User: The target is the SUF system NifU family Fe-S cluster assembly protein from the Microgenomates group.

Target sequence: MLDRVYKDFLLDHYRNPRNNGHLKKKTHSASLYNAMCGDRIHLEILLSDDTVQDASFTGEGCVISTASASLLTSFIKNKKISELNNLTRKSMIDLVGIEVSPGRIKCLLLPYEALKKALE

Starting minibinder: SNYNFSEEELELAERIAREVVAEAVRRGMSRREALRRLRRIARRKGFSEQYYTFIKNMVEFLLDEEEAAQ

Co-folded model of the target and the binder:
């Protein structure tokens, strides 16, 4: 069980997601849809000199997928593409900071999968 | 973004979600019973489907966390 402080942290990212919107300028984007729960994400990235200059997302999702997108888009700013290529599913679980059931893991990973697709 | 709720709406949604979960825990309600109660609250207060879904997602997250504590 998450303690109360960390549950409030995830709910804050759900209520007030960071980087929610569209970039004025972007170089990469992707959209993904999770048919099992209806969650969807659109991710935008501005890469310059192999460094993430900006990132944003839009979509509709549960607490976990929305908080995951908010955290991921904040985390990747100022990272080099080589650092993004080193991100794993484990990295995402650690970033979000919760253990999730098999039924919720797709929600947690949806933004990560969108990032991988955007960088292809 | 897909959600453009006022600060008052955000605060109310969280209060309702926490109250629904707290009552469900106190009374040993199933998830189905808790969500049925949330739907009744939403109908009575005239919430949009989007606002209801926003609250429901918080209720489900909080219920999942209560189950994990057992």
């Amino acid at each position: 069980m998450l303690d109360r402080v960390y549950k409030d942290f995830l709910l804050d990212h759900y209520r007030n997601p960071r980087n929610n919107g569209h970039l004025k300028k972007k170089t990469h984007s992707a959209s993904l849809y999770n048919a099992m729960c209806g969650d969807r994400i659109h991710l935008e990235i501005l890469l310059s000199d192999d460094t993430v200059q900006d990132a944003s997302f839009t979509g509709e999702g549960c607490v976990i997928s929305t908080a995951s997108a908010s955290l991921l888009t904040s985390f990747i700013k100022n990272k080099k593409i080589s650092e993004l290529n080193n991100l794993t599913r484990k990295s995402m679980i650690d970033l979000v900071g919760i253990e999730v059931s098999p039924g919720r893991i797709k929600c947690l990973l949806l933004p990560y999968e969108a990032l991988k697709k955007a960088l292809e | 973004s897909n959600y453009n709720f006022s600060e008052e709406e955000l605060e109310l949604a969280e209060r309702i979600a926490r109250e629904v979960v707290a009552e469900a825990v106190r009374r040993g309600m199933s998830r189905r019973e808790a969500l049925r109660r949330l739907r009744r609250i939403a109908r009575r207060k005239g919430f949009s489907e989007q606002y209801y879904t926003f609250i429901k997602n918080m209720v489900e997250f909080l219920l999942d966390e209560e189950e994990a504590a057992q």

Model: All structures and outcomes here are computed predictions, with no binding measured.

User: What does S1D/N2G do to the binder?

Model: Predicted binding is about the same. In the binder's opening loop, Gly2 loses the hydrogen bond Asn2 makes to the backbone of target Gly59, while Asp1, like Ser1, only grazes the surface. That bond seems dispensable, and the starting design remains the baseline.

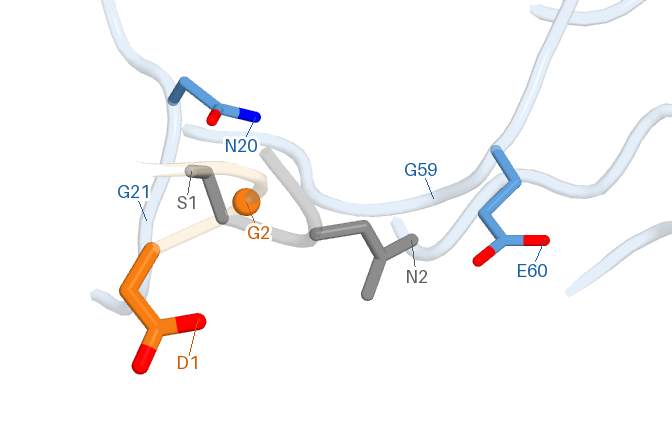
S1D/N2G near target Asn20, Gly59 and Glu60, with old side chains gray, new ones orange and target residues blue. In every panel, a dashed line is a polar contact in that particular model; the text follows the consensus of the predictions, so the two can differ.

User: What about R18Y, in helix 1?

Model: This mutant is predicted to bind better and becomes the baseline. Arg18 forms a salt bridge with target Asp8. Tyrosine hydrogen-bonds to that aspartate instead and rests against target Leu11, so its polar tip and aromatic ring probably suit this mixed patch.

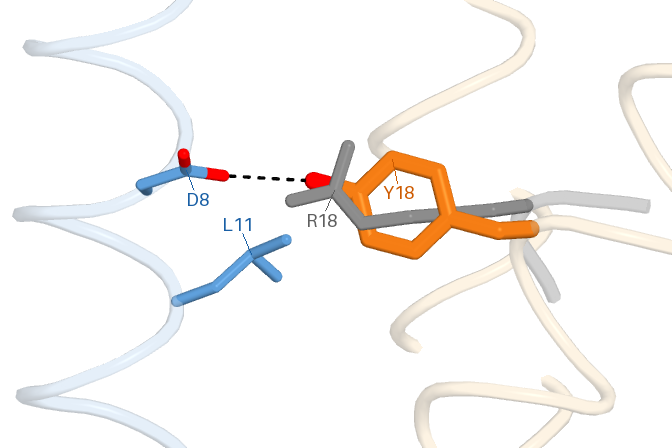
R18Y with target Asp8 and Leu11.

User: And E65Q, in helix 3?

Model: The prediction is worse binding, so Glu65 stays. Glutamine still lies against target Leu2 and Lys7, but loses the hydrogen bond to Leu2's backbone and the salt bridge to target Arg104. Those losses may account for the drop in this setting.

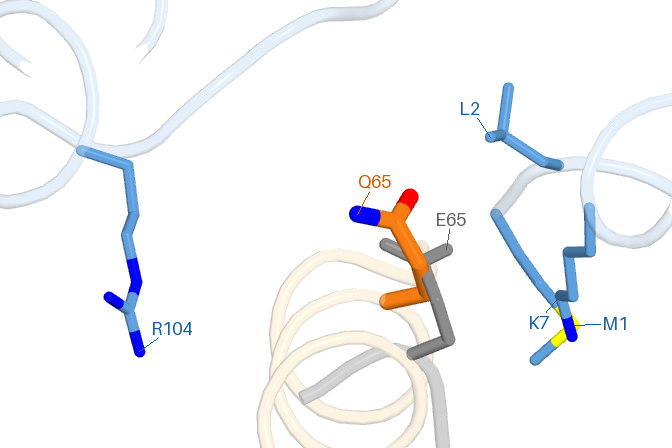
E65Q with target Leu2, Lys7 and Arg104.

User: How does N2H fare?

Model: Predicted binding hardly moves, and the mutation is not kept. In this baseline, Asn2 only brushes target Gly59 and Glu60. Histidine hydrogen-bonds to the backbone of target Tyr14 and meets Pro17 and Asn20, but these new contacts bring no evident gain.

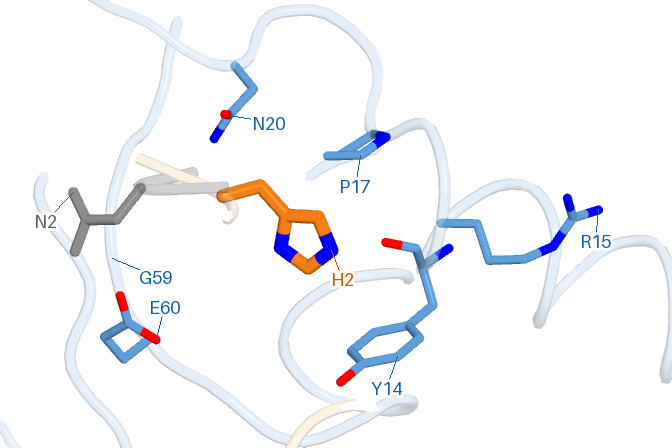
N2H with target Tyr14, Pro17, Asn20, Gly59 and Glu60.

User: What happens with E14R?

Model: It is predicted to bind worse. The binder's Glu14, in helix 1, forms a salt bridge with target Arg15, despite sitting near the negative Asp8. Arginine puts a positive charge beside target Arg4 and Arg15. The repulsion plausibly outweighs the contacts that binder Tyr18 gains with Arg4.

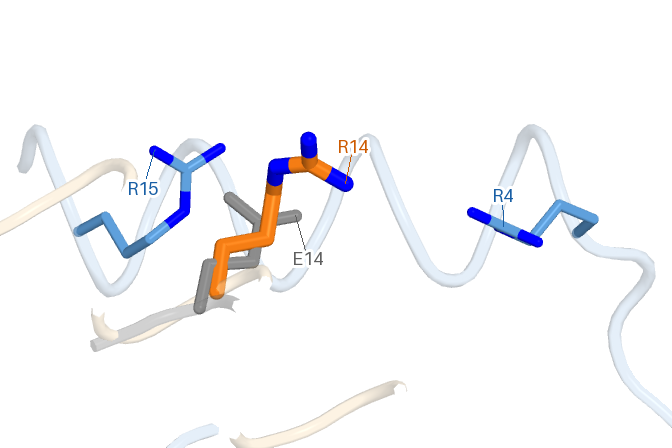
E14R with target Arg4 and Arg15.

User: And the pair E14Q/N57A?

Model: Predicted binding is far worse, with no reliable placement on the target. Glutamine removes the charge that pairs with target Arg15. In helix 3, Asn57 hydrogen-bonds to target Tyr14 and the Gly61 backbone and sits against Tyr14 and Cys62, and alanine's side chain cannot make such bonds. Either mutation, or both, could be responsible.

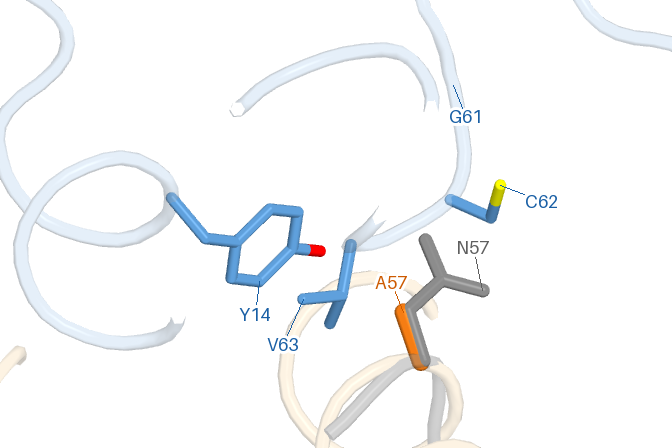
N57A overlaid on the baseline's pose, with target Tyr14, Gly61 and Cys62.

User: What does D64L do?

Model: This mutant is predicted to bind far worse, and its position on the target is uncertain. Asp64, in helix 3, forms a salt bridge with target Arg104. Leucine cannot, and a hydrophobic group may sit poorly beside that charge, though the lost bridge need not be the whole explanation.

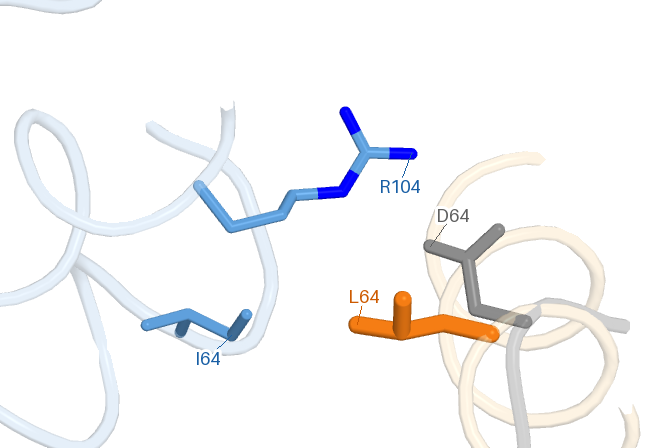
D64L with target Ile64 and Arg104.

User: How about E65R?

Model: Far worse binding is predicted, without a dependable model of the complex. Glu65 bonds to the target's Leu2 backbone and Arg104 and lies against Lys7. Arginine would bring a positive charge to an already positive site, a likely mismatch.

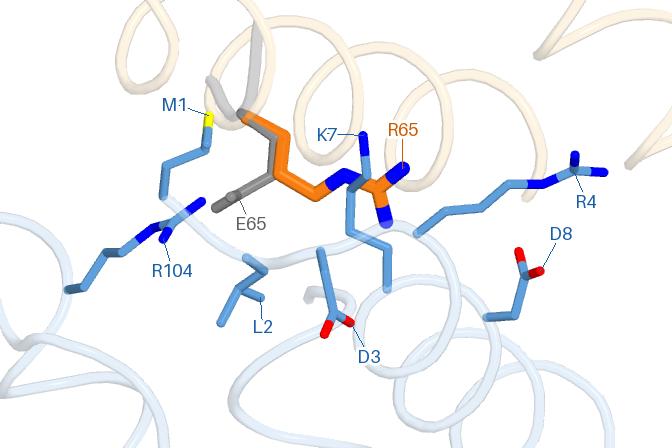
E65R overlaid on the baseline's pose, with target Leu2, Lys7 and Arg104.

User: What is the effect of F61L?

Model: It is predicted to bind far worse, with no clear docking position. Phe61, in helix 3, nestles among target Lys7, Leu10, Leu11, Val63 and Ile64. Leucine is also hydrophobic, but it is smaller and lacks the flat ring, so it probably fills this site poorly.

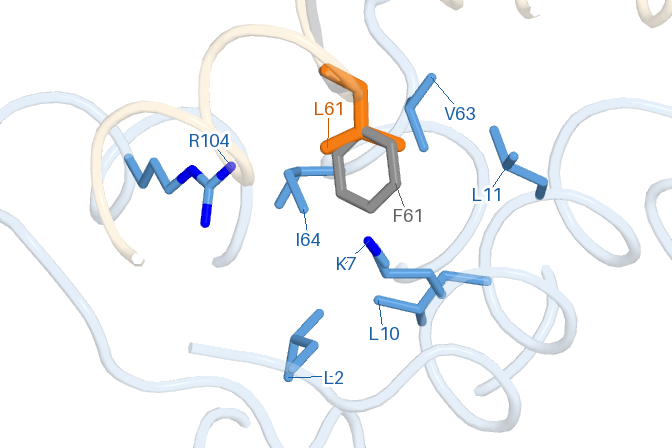
F61L overlaid on the baseline's pose, with target Leu11, Val63 and Ile64.

User: And E14W?

Model: Predicted binding becomes far worse, and the complex cannot be modelled with confidence. Tryptophan removes the charge clash with target Asp8, but also the salt bridge to Arg15, and adds bulk. Together with E14R, this suggests that the acid is worth keeping despite its neighbor.

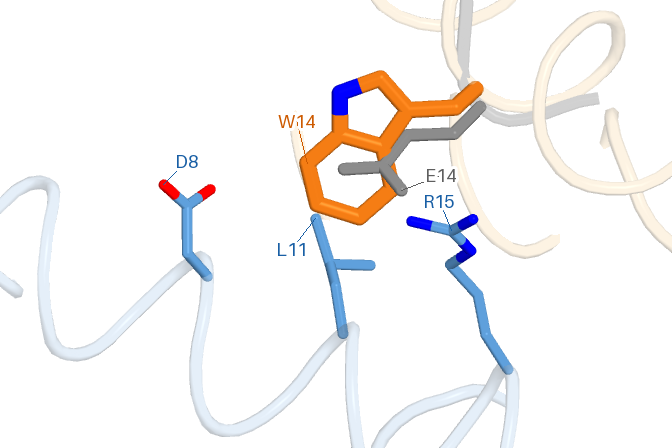
E14W with target Asp8, Leu11 and Arg15.

User: What does N57H change?

Model: It is predicted to bind about as well as the baseline, which stands. Histidine reproduces asparagine's hydrogen bonds to target Tyr14 and the Gly61 backbone, along with its packing against Tyr14 and Cys62. Elsewhere, binder Asp64 loses its salt bridge to target Arg104 at no apparent cost.

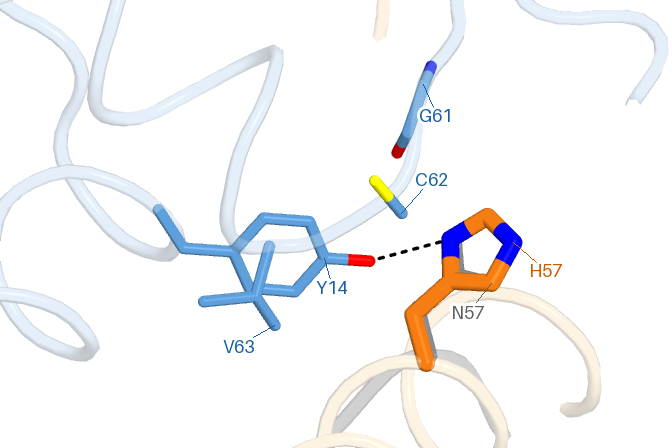
N57H with target Tyr14, Gly61 and Cys62.

User: How does F54Y/M58F, in helix 3, compare?

Model: The pair is predicted to bind worse. Tyr54 retains Phe54's backbone hydrogen bond and packing with target Tyr14, but no longer rests on Arg15. Phe58, like Met58, touches target Leu11 and Tyr14. Binder Phe61 and Ala68 gain contact with target Leu2 and Met1, respectively, while binder Tyr18 loses Asp8 and Leu11. The larger side chains may shift the fit, but their effects cannot be separated.

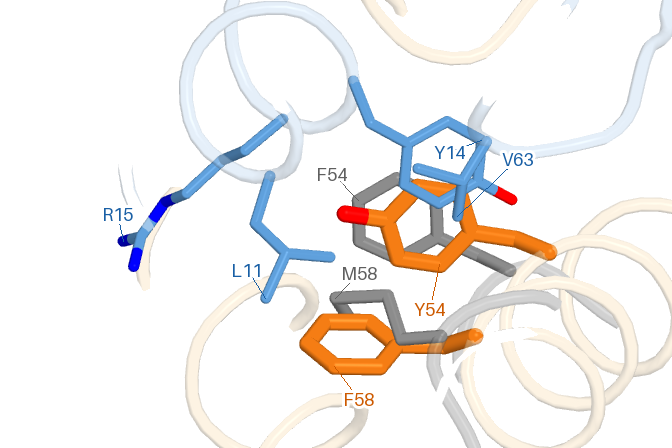
F54Y/M58F with target Leu11, Tyr14 and Arg15.

User: What about E7D/E65I?

Model: The prediction is far worse binding, with no trustworthy pose. Glu7, in helix 1, only skims target Asn16, and aspartate shortens it. Isoleucine cannot reproduce Glu65's bonds to the target's Leu2 backbone and Arg104. That looks like the larger disruption, although neither mutation is seen alone.

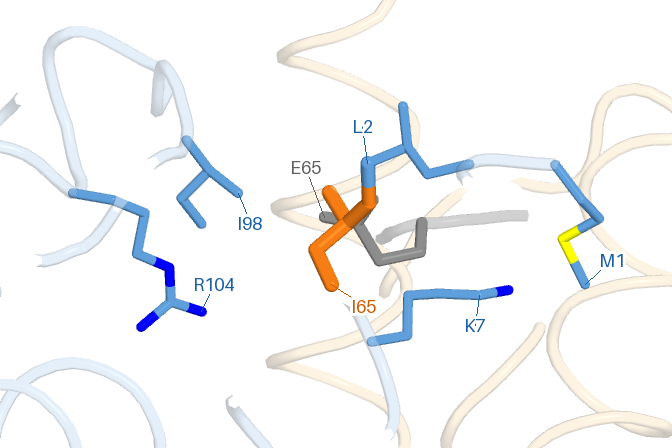
E65I with target Leu2, Lys7 and Arg104.

User: And N57L/F61I?

Model: This mutant is predicted to bind far worse and finds no convincing placement. Leucine cannot make Asn57's hydrogen bonds to target Tyr14 and Gly61, and isoleucine removes Phe61's ring from the hydrophobic site. The result is consistent with F61L, so it says little about position 57 by itself.

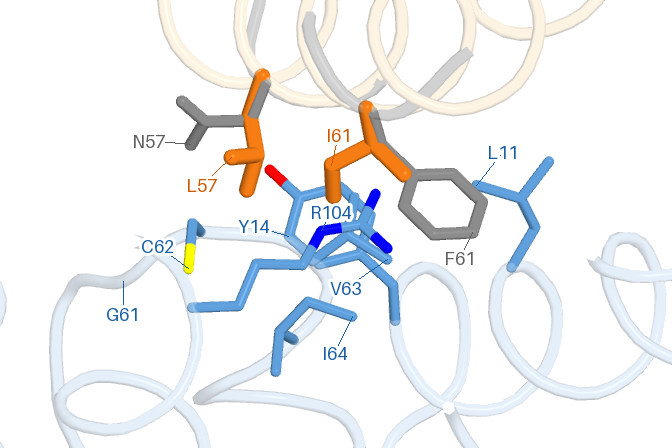
N57L/F61I overlaid on the baseline's pose, with target Leu11, Tyr14, Gly61 and Ile64.

User: What happens with F54W/A68T?

Model: Predicted binding is far worse, leaving the arrangement of the complex unclear. Phe54 lies against target Tyr14 and Arg15, where tryptophan may be too bulky. Ala68 has only glancing contact with target Met1, but threonine is less favorable in a helix and could also contribute.

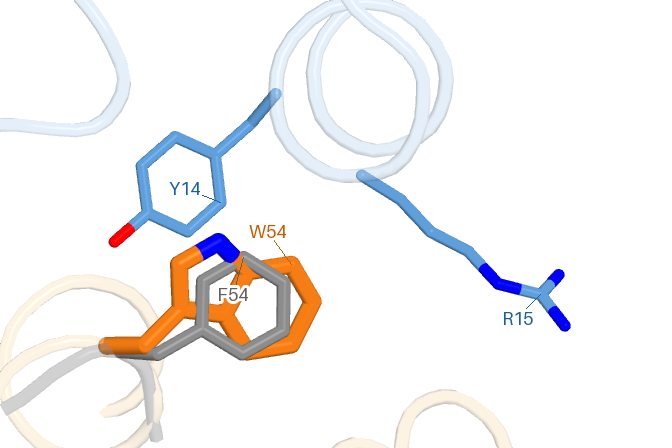
F54W with target Tyr14 and Arg15.

User: What does L10K do?

Model: It is predicted to bind far better and joins R18Y in the baseline. Leu10, in helix 1, scarcely reaches target Arg15 and Asn16. Lysine lies along Arg15 and hydrogen-bonds to its backbone and to Asn16, so a long chain with a polar tip seems to suit this spot. The gain comes even though binder Asp64 loses its salt bridge to target Arg104.

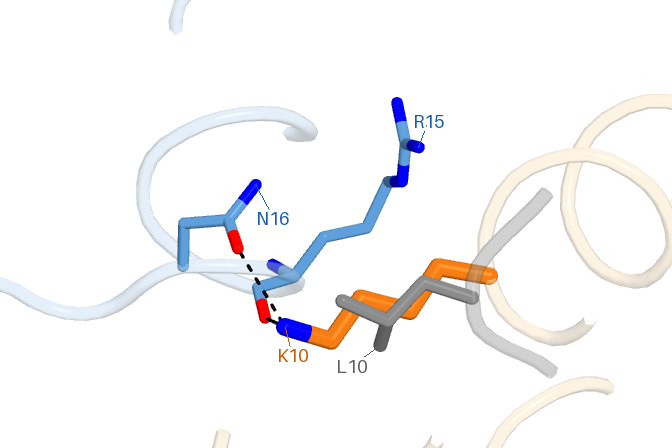
L10K with target Arg15 and Asn16.

User: And E11D/E65Q?

Model: Better binding is predicted, and both mutations enter the baseline. In helix 1, Asp11 forms a salt bridge with target Arg15, which Glu11 hardly touches. Gln65 again keeps its packing against target Leu2 and Lys7 while losing glutamate's polar bonds. Binder Asp64 regains target Arg104, although binder Arg31 also comes near that positive charge. Since E65Q alone is unfavorable on the earlier baseline, the new Arg15 bridge is a plausible source of the gain, but no mutant isolates it.

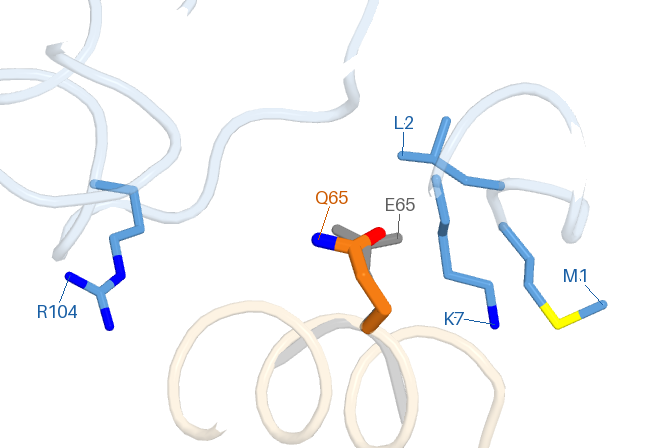
E65Q with target Leu2, Lys7 and Arg104.

User: Which design is best overall?

Model: L10K/E11D/R18Y/E65Q is predicted to bind far better than the starting design, with a confidently modelled interface.

Final sequence: SNYNFSEEEKDLAERIAYEVVAEAVRRGMSRREALRRLRRIARRKGFSEQYYTFIKNMVEFLLDQEEAAQ

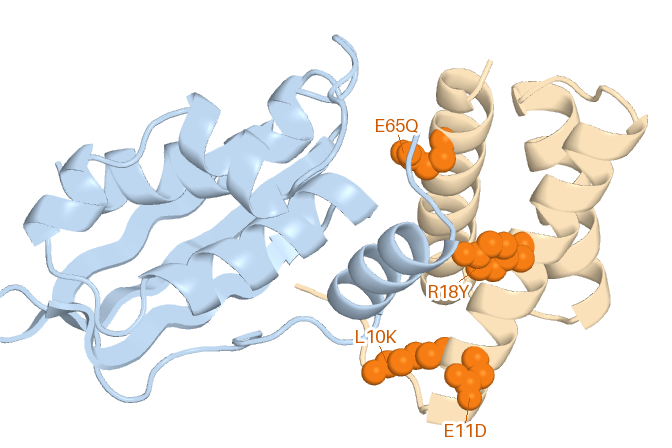
The final complex, with the target pale blue, the binder pale orange and the changed side chains as orange spheres.

User: What does this target want from a binder?

Model: On binder helix 3, the predictions favor Phe61 in the hydrophobic site around target Leu11, Val63 and Ile64, with Phe54 and Met58 against target Tyr14. Position 57 suits a hydrogen-bonding side chain, asparagine or histidine. Aspartate is preferred to leucine at 64, although its bridge to target Arg104 comes and goes. Position 65 suits glutamate, or glutamine in the final combination.

On helix 1, they favor surrounding target Arg15, with Lys10 bonding to its backbone and acids at 7, 11 and 14 pairing with its charge. Tyr18 suits the patch formed by target Arg4, Asp8 and Leu11. The mutations tried in the opening loop make little difference.

The predictions argue against arginine at binder positions 14 or 65, tryptophan at 14, and leucine at 61 or 64. Larger side chains at 54 and 58, nonpolar ones at 57 and isoleucine at 65 also look risky, though that evidence comes only from paired mutations.